# A nanobody against an EthD domain

A glutamine sat in the middle of this site, offering its polar amide from a helix flanked by nonpolar patches and charged side chains. It belonged to our target, an EthD domain-containing protein from an Actinomycetes bacterium.

The target sequence: MVKLVFVAYRKKGMTHEEYVERLKVHAELVMTVKDVTRMRKYVQVHPLPGDANVQFLAARGMTLDDMPDGMAEVWWDSVEDMYAGFSGEEGAKAAQLLVEDEARFLDVDRCIAFLADDKVIFDFGHERA

The starting nanobody: QVQLQESGGGLVQPGGSLRLSCAASGRISSVYSMSWFRQAPGKEREFVAVAFSKWGMPFYADSVQGRFTVSRDDAKNTVYLQMNSLKPEDTAVYYCAIRELDDDDDVVTYWGQGTQVTVSS

Computed backbone of the complex, before any changes:
Amino acid sequence: MVKLVFVAYRKKGMTHEEYVERLKVHAELVMTVKDVTRMRKYVQVHPLPGDANVQFLAARGMTLDDMPDGMAEVWWDSVEDMYAGFSGEEGAKAAQLLVEDEARFLDVDRCIAFLADDKVIFDFGHERA
Amino acid sequence: QVQLQESGGGLVQPGGSLRLSCAASGRISSVYSMSWFRQAPGKEREFVAVAFSKWGMPFYADSVQGRFTVSRDDAKNTVYLQMNSLKPEDTAVYYCAIRELDDDDDVVTYWGQGTQVTVSS
Repeated sequence: MVKLVFVAYRKKGMTHEEYVERLKVHAELVMTVKDVTRMRKYVQVHPLPGDANVQFLAARGMTLDDMPDGMAEVWWDSVEDMYAGFSGEEGAKAAQLLVEDEARFLDVDRCIAFLADDKVIFDFGHERA
Repeated sequence: QVQLQESGGGLVQPGGSLRLSCAASGRISSVYSMSWFRQAPGKEREFVAVAFSKWGMPFYADSVQGRFTVSRDDAKNTVYLQMNSLKPEDTAVYYCAIRELDDDDDVVTYWGQGTQVTVSS
């Protein structure tokens, strides 16, 4: 499988709470186009609320500068399936709707996206010794 | 207000090539998409290709995939459609369109007047 990693920054003047609400609306759009675009999995990564990130970064000697508002991960069976999913009239329309909706709540010039492959180094699963 | 003008249409033999241009005038937002559509006599208008200002890869209708290529010249505010290996079924009037968000985050679409492409021996 291949995945898209999308690092999201909200529009200037938007509160984080407004971003979270708009992200729920965006997820509904993704649900309507997931089959046409051949998406296999969609995960939203939300930074933990409260002091968790402040404390973690301080312990590491790091700052909150440029911390994203969140991240999205979307999987396809292959790069070819991803291109095929967005090809044709229905796929291209889905791409337009997604890009337009992103522009309503994201600072698009600041967002970062890349295609990736997971390499699992370890995974304990749900069973513990 | 955005105005679009297509050019580069004409008569070509099967297997030939043409390059269409879509020149935009007026102010466009930084986030937009530009599409090519075509309409053959007696048929519905159909999607050909789309390019995005903020998404680096264009997408194509299945019928033109591998034969047509979209490119952009940002200095000229112009989008091109390179059409290769042309077939009689590609005969149509070709239109370009821009979609963008207005100040109220509503979609606005601007259309060109069209350019005729005829593929015949």

Every structure and outcome here came from computational prediction, with nothing measured at the bench. Numbering runs sequentially along each chain and follows no antibody scheme.

In the starting model, that glutamine, Gln96, formed hydrogen bonds with binder Ser33 and Ser35. The binder's CDR2 loop covered nearby nonpolar residues, while CDR3 reached target Glu100 and Arg104. Each step changed the parent, meaning the best design so far.

## Gln96 and the CDR3 loop

We began with Ser33Tyr and Phe59Ser, and predicted affinity went down. Tyr33 lay against target Gln96 and hydrogen-bonded to target Glu100, but both serine bonds to Gln96 disappeared. Ser59 bonded to the backbone of target Phe86, giving up the ring's contacts with Phe86 and Ala95. The new polar bonds apparently did not repay those losses.

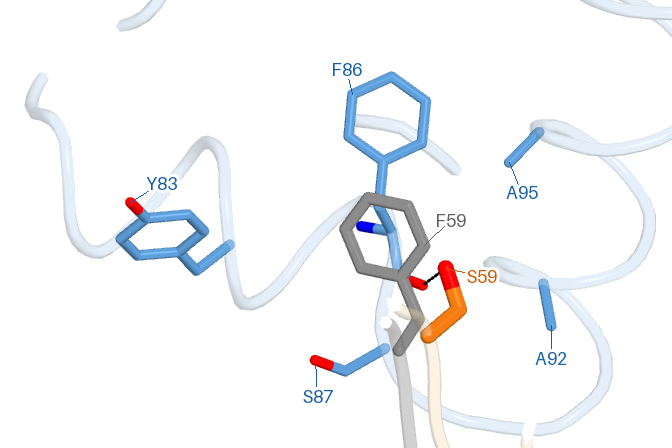
Phe59Ser near target Tyr83, Phe86, Ala92 and Ala95, with the old side chain gray, the new one orange and target residues blue. Here and below, any dashes link polar atoms that lie close in one sampled model; only those that persist from model to model count as bonds in the text.

With Asp104Asn and Asp106Glu, the modelled interaction benefited. Neither CDR3 position held a steady contact with the target before or after, so contacts did not explain the gain. Removing a charge from this acidic loop may have helped. The variant became the parent.

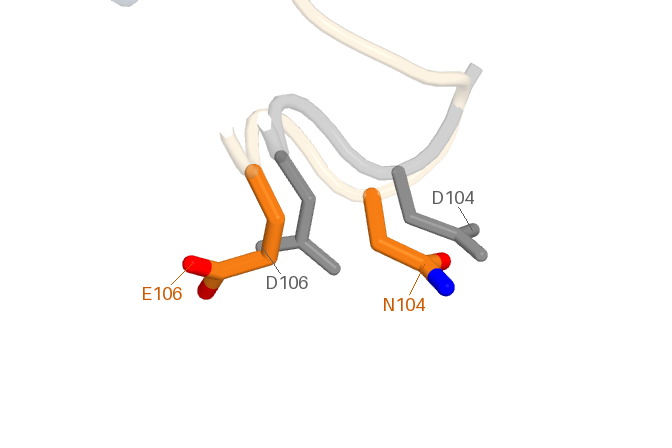
Asp104Asn and Asp106Glu, with no target residue close enough to be drawn.

The variant with Ser33Asn and Asp105Glu was predicted to bind far less tightly than the parent. Asn33 bonded to target Glu100 instead of Gln96, and Ser35 lost its bond too, although binder Arg99 gained one to Gln96. The longer Glu105 kept its hold on target Arg104 but switched its salt bridge from target Lys11 to Arg22. Either rearrangement could have been costly.

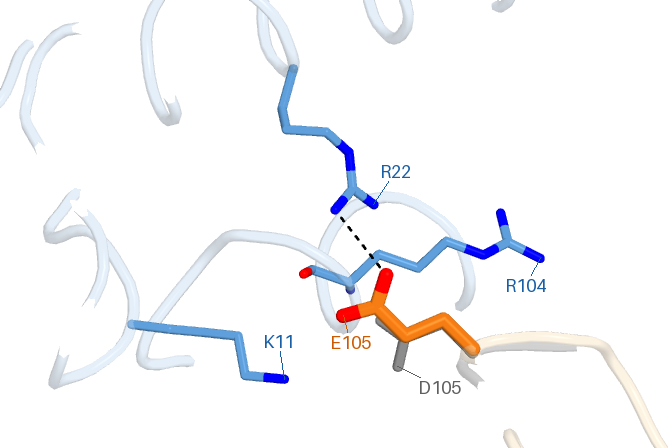
Asp105Glu with target Lys11, Arg22 and Arg104.

Met34Val with Thr109Glu appeared, in the model, to improve binding. Neither position touched the target steadily in either form, but binder Trp55 gained a contact with target Val108. The effect may have been indirect, perhaps through how the loops settled. Both changes were carried forward.

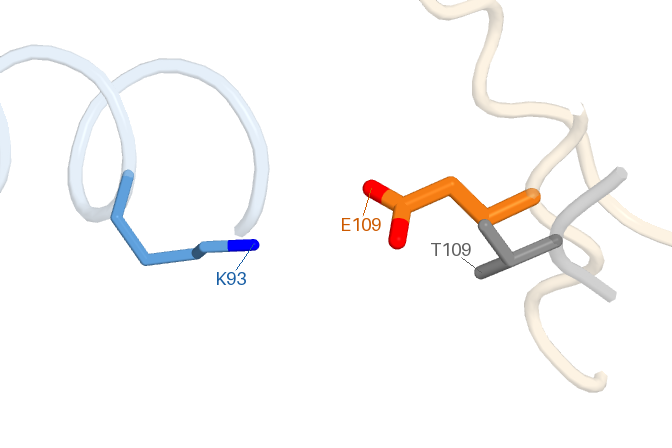
Thr109Glu with target Lys93.

## The nonpolar patch and its charged neighbours

Evaluating Ser33His with Trp55Leu suggested much poorer predicted binding. His33 traded the hydrogen bond to target Gln96 for one to Glu100, as tyrosine and asparagine had. Trp55 had spanned target Phe6, Val99 and Val108, whereas the smaller leucine no longer reached Val99. Binder Phe59 also lost touch with target Tyr83. A broad ring probably suited this patch better, although the change at 33 shared the suspicion.

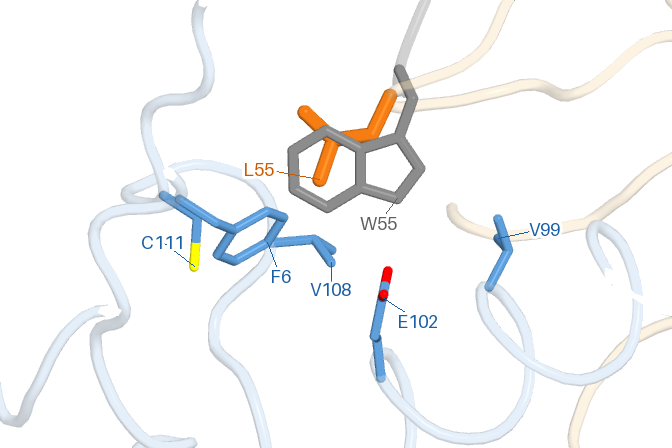
Trp55Leu with target Phe6, Val99, Val108 and Cys111.

The computed verdict on Ser33Gln with Trp55His was greatly reduced binding. The model could not place this variant reliably, so we had no new contacts to read. It had put a longer side chain beside target Gln96 and a smaller, more polar ring where tryptophan had met a greasy surface.

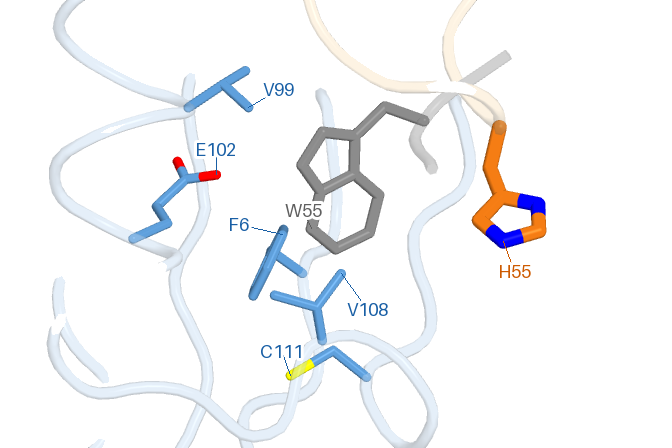
Trp55His, laid onto the parent's pose, with target Phe6, Val99, Val108 and Cys111.

For Arg99Lys with Asp105Ala, predicted affinity fell sharply, and the binding position was again uncertain. In the parent, Arg99 had lain against target Gln96 and formed a salt bridge with target Glu100, while Asp105 had held target Arg104 through a backbone hydrogen bond and close contact. Lysine kept the charge without arginine's flat, branched tip, and alanine removed an acid from a basic neighbourhood.

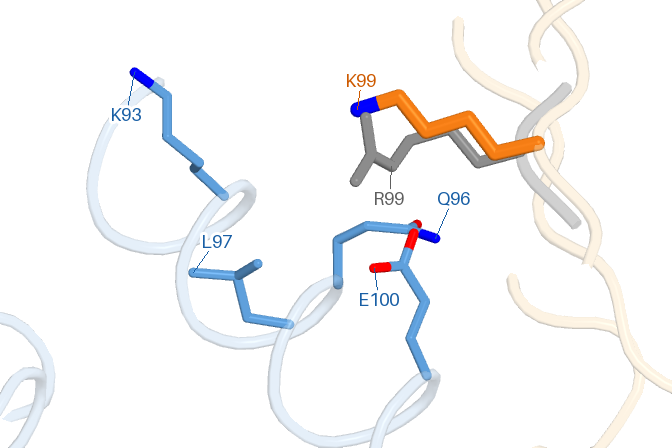
Arg99Lys with target Lys93, Gln96, Leu97 and Glu100.

With Asp105Gly and Val107Pro, the modelled interaction suffered. Gly105 kept the backbone hydrogen bond to target Arg104 but had no side chain to rest against it. Pro107, like the valine, only grazed target Glu100 and Arg104. Farther away, binder Val50 lost target Gln96 and Trp55 lost target Phe6, so altering this loop's flexibility may have disturbed the wider fit.

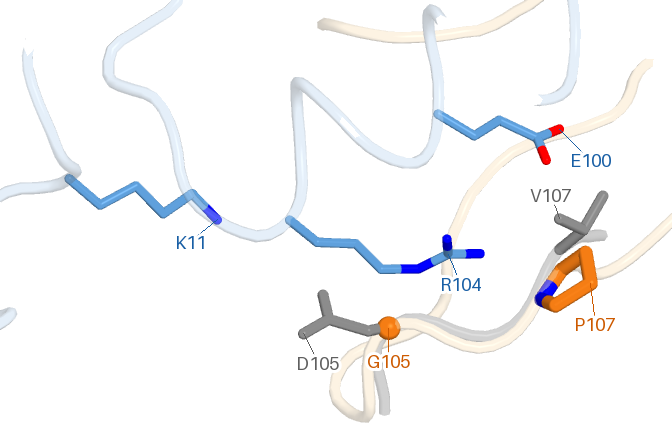
Asp105Gly and Val107Pro with target Lys11, Glu100 and Arg104.

## The CDR2 face

The variant with Trp55Tyr and Phe59Asp was expected to bind far more weakly than the parent. No trustworthy arrangement of the complex emerged. Tyrosine offered less ring surface to the target's Phe6 patch, and aspartate put a charge where Phe59 had touched target Tyr83, Phe86 and Ala95. Both plausibly undermined nonpolar contact.

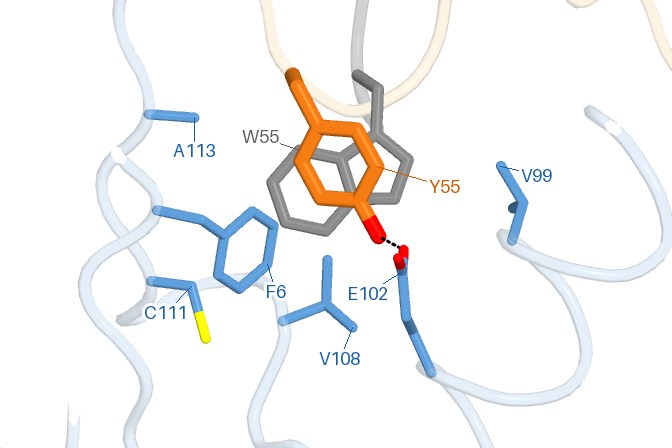
Trp55Tyr with target Phe6, Val99, Val108, Cys111 and Ala113.

Phe59Leu with Glu100Gln appeared to strengthen predicted binding. Leu59 stayed against target Phe86 and met Ala92, leaving Tyr83 and Ala95. Binder position 100 made no steady contact as either residue, though the change removed another negative charge from CDR3. Position 59 evidently did not need a ring, but we could not assign the gain to either change alone. This became the parent.

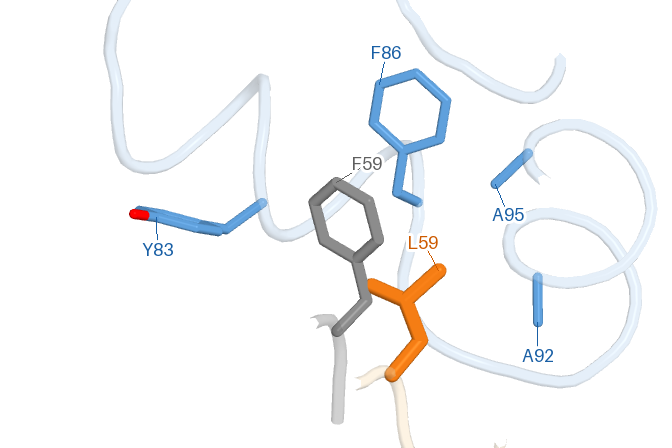
Phe59Leu with target Tyr83, Phe86, Ala92 and Ala95.

Modelling Phe52Met with Met57Ile suggested poorer binding. Phe52 had covered target Ala95, Gln96 and Val99, and methionine missed Val99. Ile57 preserved the contact with target Tyr83. Binder Trp55 left target Phe6 for Phe86 and Ala95, while binder Ser35 and Val50 lost Gln96. The ring at 52 may have helped organize its neighbours.

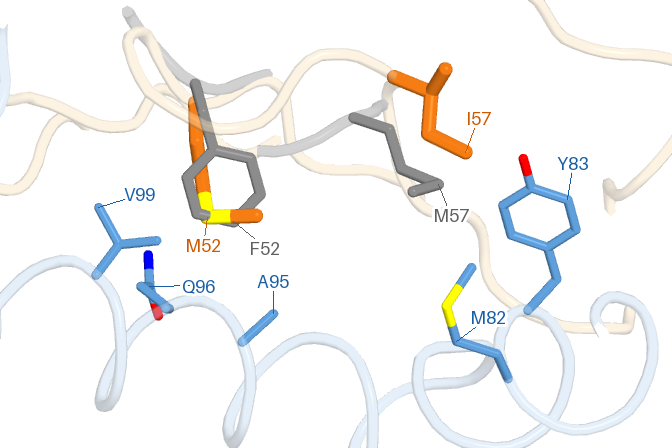
Phe52Met and Met57Ile with target Met82, Tyr83, Ala95, Gln96 and Val99.

The predicted verdict on Val50Lys with Lys54Glu was much weaker binding. The model found no dependable placement, leaving us to reason from the parent. There, compact Val50 had nestled against target Gln96, where a long, charged lysine might fit poorly. Lys54 had formed a salt bridge with target Asp109, which glutamate would be expected to repel.

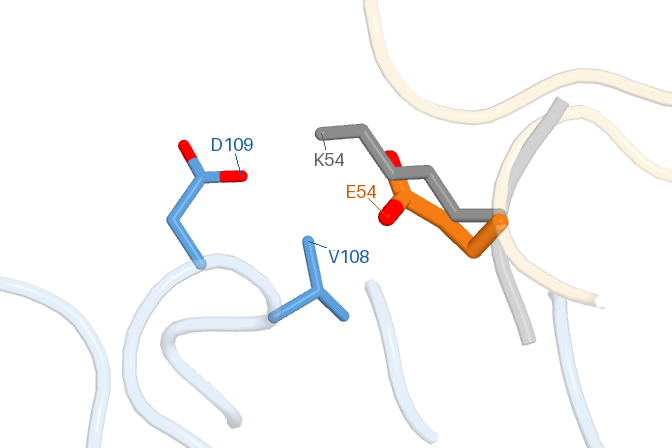
Lys54Glu, laid onto the parent's pose, with target Val108 and Asp109.

## Along the Gln96 helix

With Met57Leu and Arg99Lys, computed affinity dropped steeply. Leu57 still touched target Tyr83, but Lys99 merely brushed target Gln96 and Glu100, and the salt bridge was gone. That loss was the likelier cause, suggesting that positive charge alone could not replace arginine's reach and geometry.

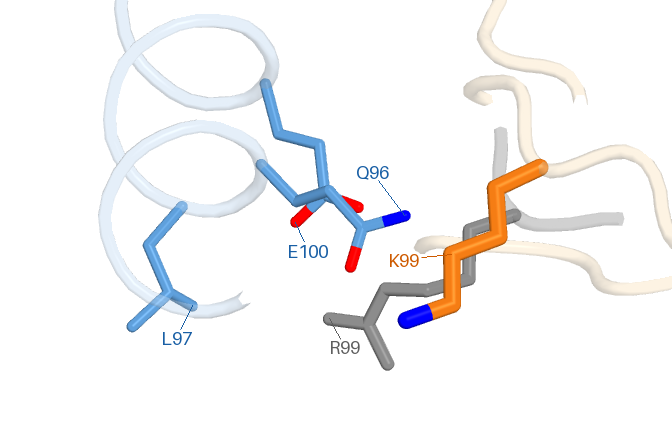
Arg99Lys with target Gln96, Leu97 and Glu100.

Under Phe52Trp and Leu59Phe, the predicted interaction suffered badly. Trp52 touched the same target residues as phenylalanine, namely Ala95, Gln96 and Val99. Phe59 kept target Phe86 and exchanged Ala92 for Ala95. These contacts hardly explained so large a loss, though two bulkier side chains near Ala95 may have crowded each other.

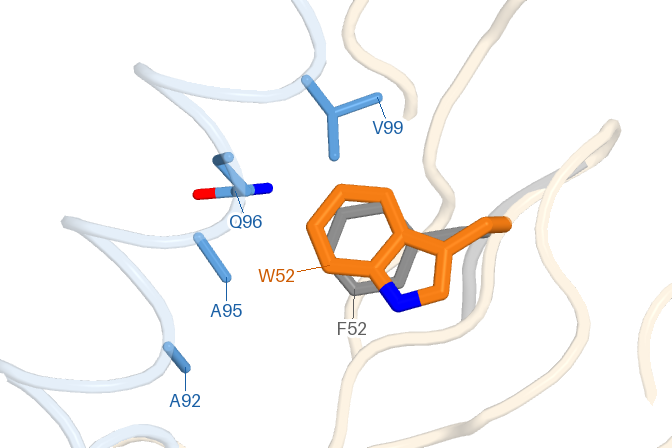
Phe52Trp with target Ala92, Ala95, Gln96 and Val99.

The variant with Val31Ile and Arg99Leu was predicted to bind far less tightly than the parent. Ile31 lost valine's contacts with target Ala103 and Val108. Leu99 lay against target Lys93, Gln96 and Leu97 but could form no salt bridge with Glu100. The nanobody shifted, gaining contacts through its Tyr32 and Phe37 while losing the backbone hydrogen bond between its Tyr60 and target Gly88. The arginine may have helped anchor the original orientation.

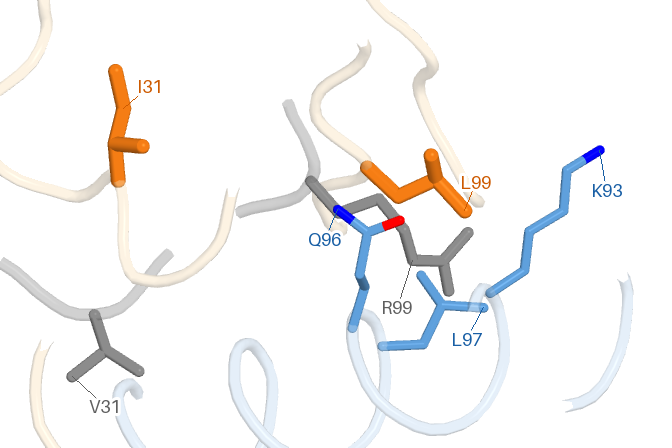
Arg99Leu and Val31Ile, with the old binder laid onto the new pose, near target Lys93, Gln96 and Leu97.

## The interface as a whole

The best design carried Met34Val, Phe59Leu, Glu100Gln, Asp104Asn, Asp106Glu and Thr109Glu. It was predicted to bind far better than the start, with a confidently modelled interface, although among the changed positions only 59 touched the target steadily.

Its sequence: QVQLQESGGGLVQPGGSLRLSCAASGRISSVYSVSWFRQAPGKEREFVAVAFSKWGMPLYADSVQGRFTVSRDDAKNTVYLQMNSLKPEDTAVYYCAIRQLDDNDEVVEYWGQGTQVTVSS

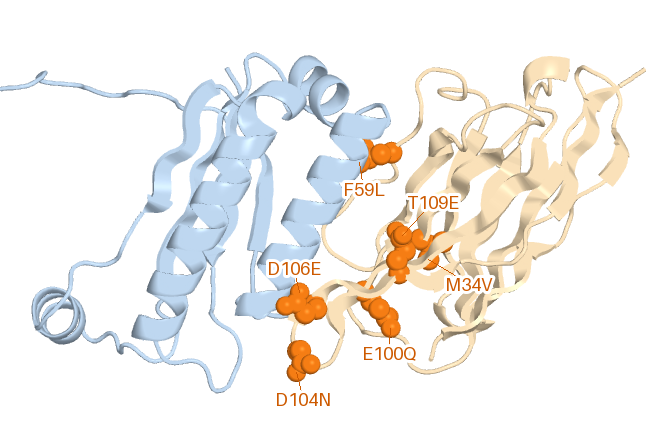
The final complex, with the target pale blue, the binder pale orange and side chains that differ from the start as orange spheres.

Because changes came in pairs, the preferences at single positions remained inferences. Around target Gln96, the predictions favored small hydrogen-bonding side chains, binder Ser33 and Ser35, with compact Val50 alongside. On the nonpolar surface they favored binder Phe52 over target Ala95 and Val99, the broad Trp55 against target Phe6, Val99 and Val108, and Leu59 against target Phe86 and Ala92.

At the edges, they favored matched charges: binder Arg99 with target Glu100, Lys54 with target Asp109, and Asp105 beside target Lys11 and Arg104. The favored orientation also kept binder Val31 on target Ala103 and Val108, and the Tyr60 backbone bonded to target Gly88.

The predictions argued against enlarging binder position 33, shrinking 55, resizing 52, making 59 polar, putting charge at 50, reversing it at 54, or replacing Arg99 or Asp105, even with a residue of the same charge. They favored preserving this core and varying the loop positions that stayed clear of the target.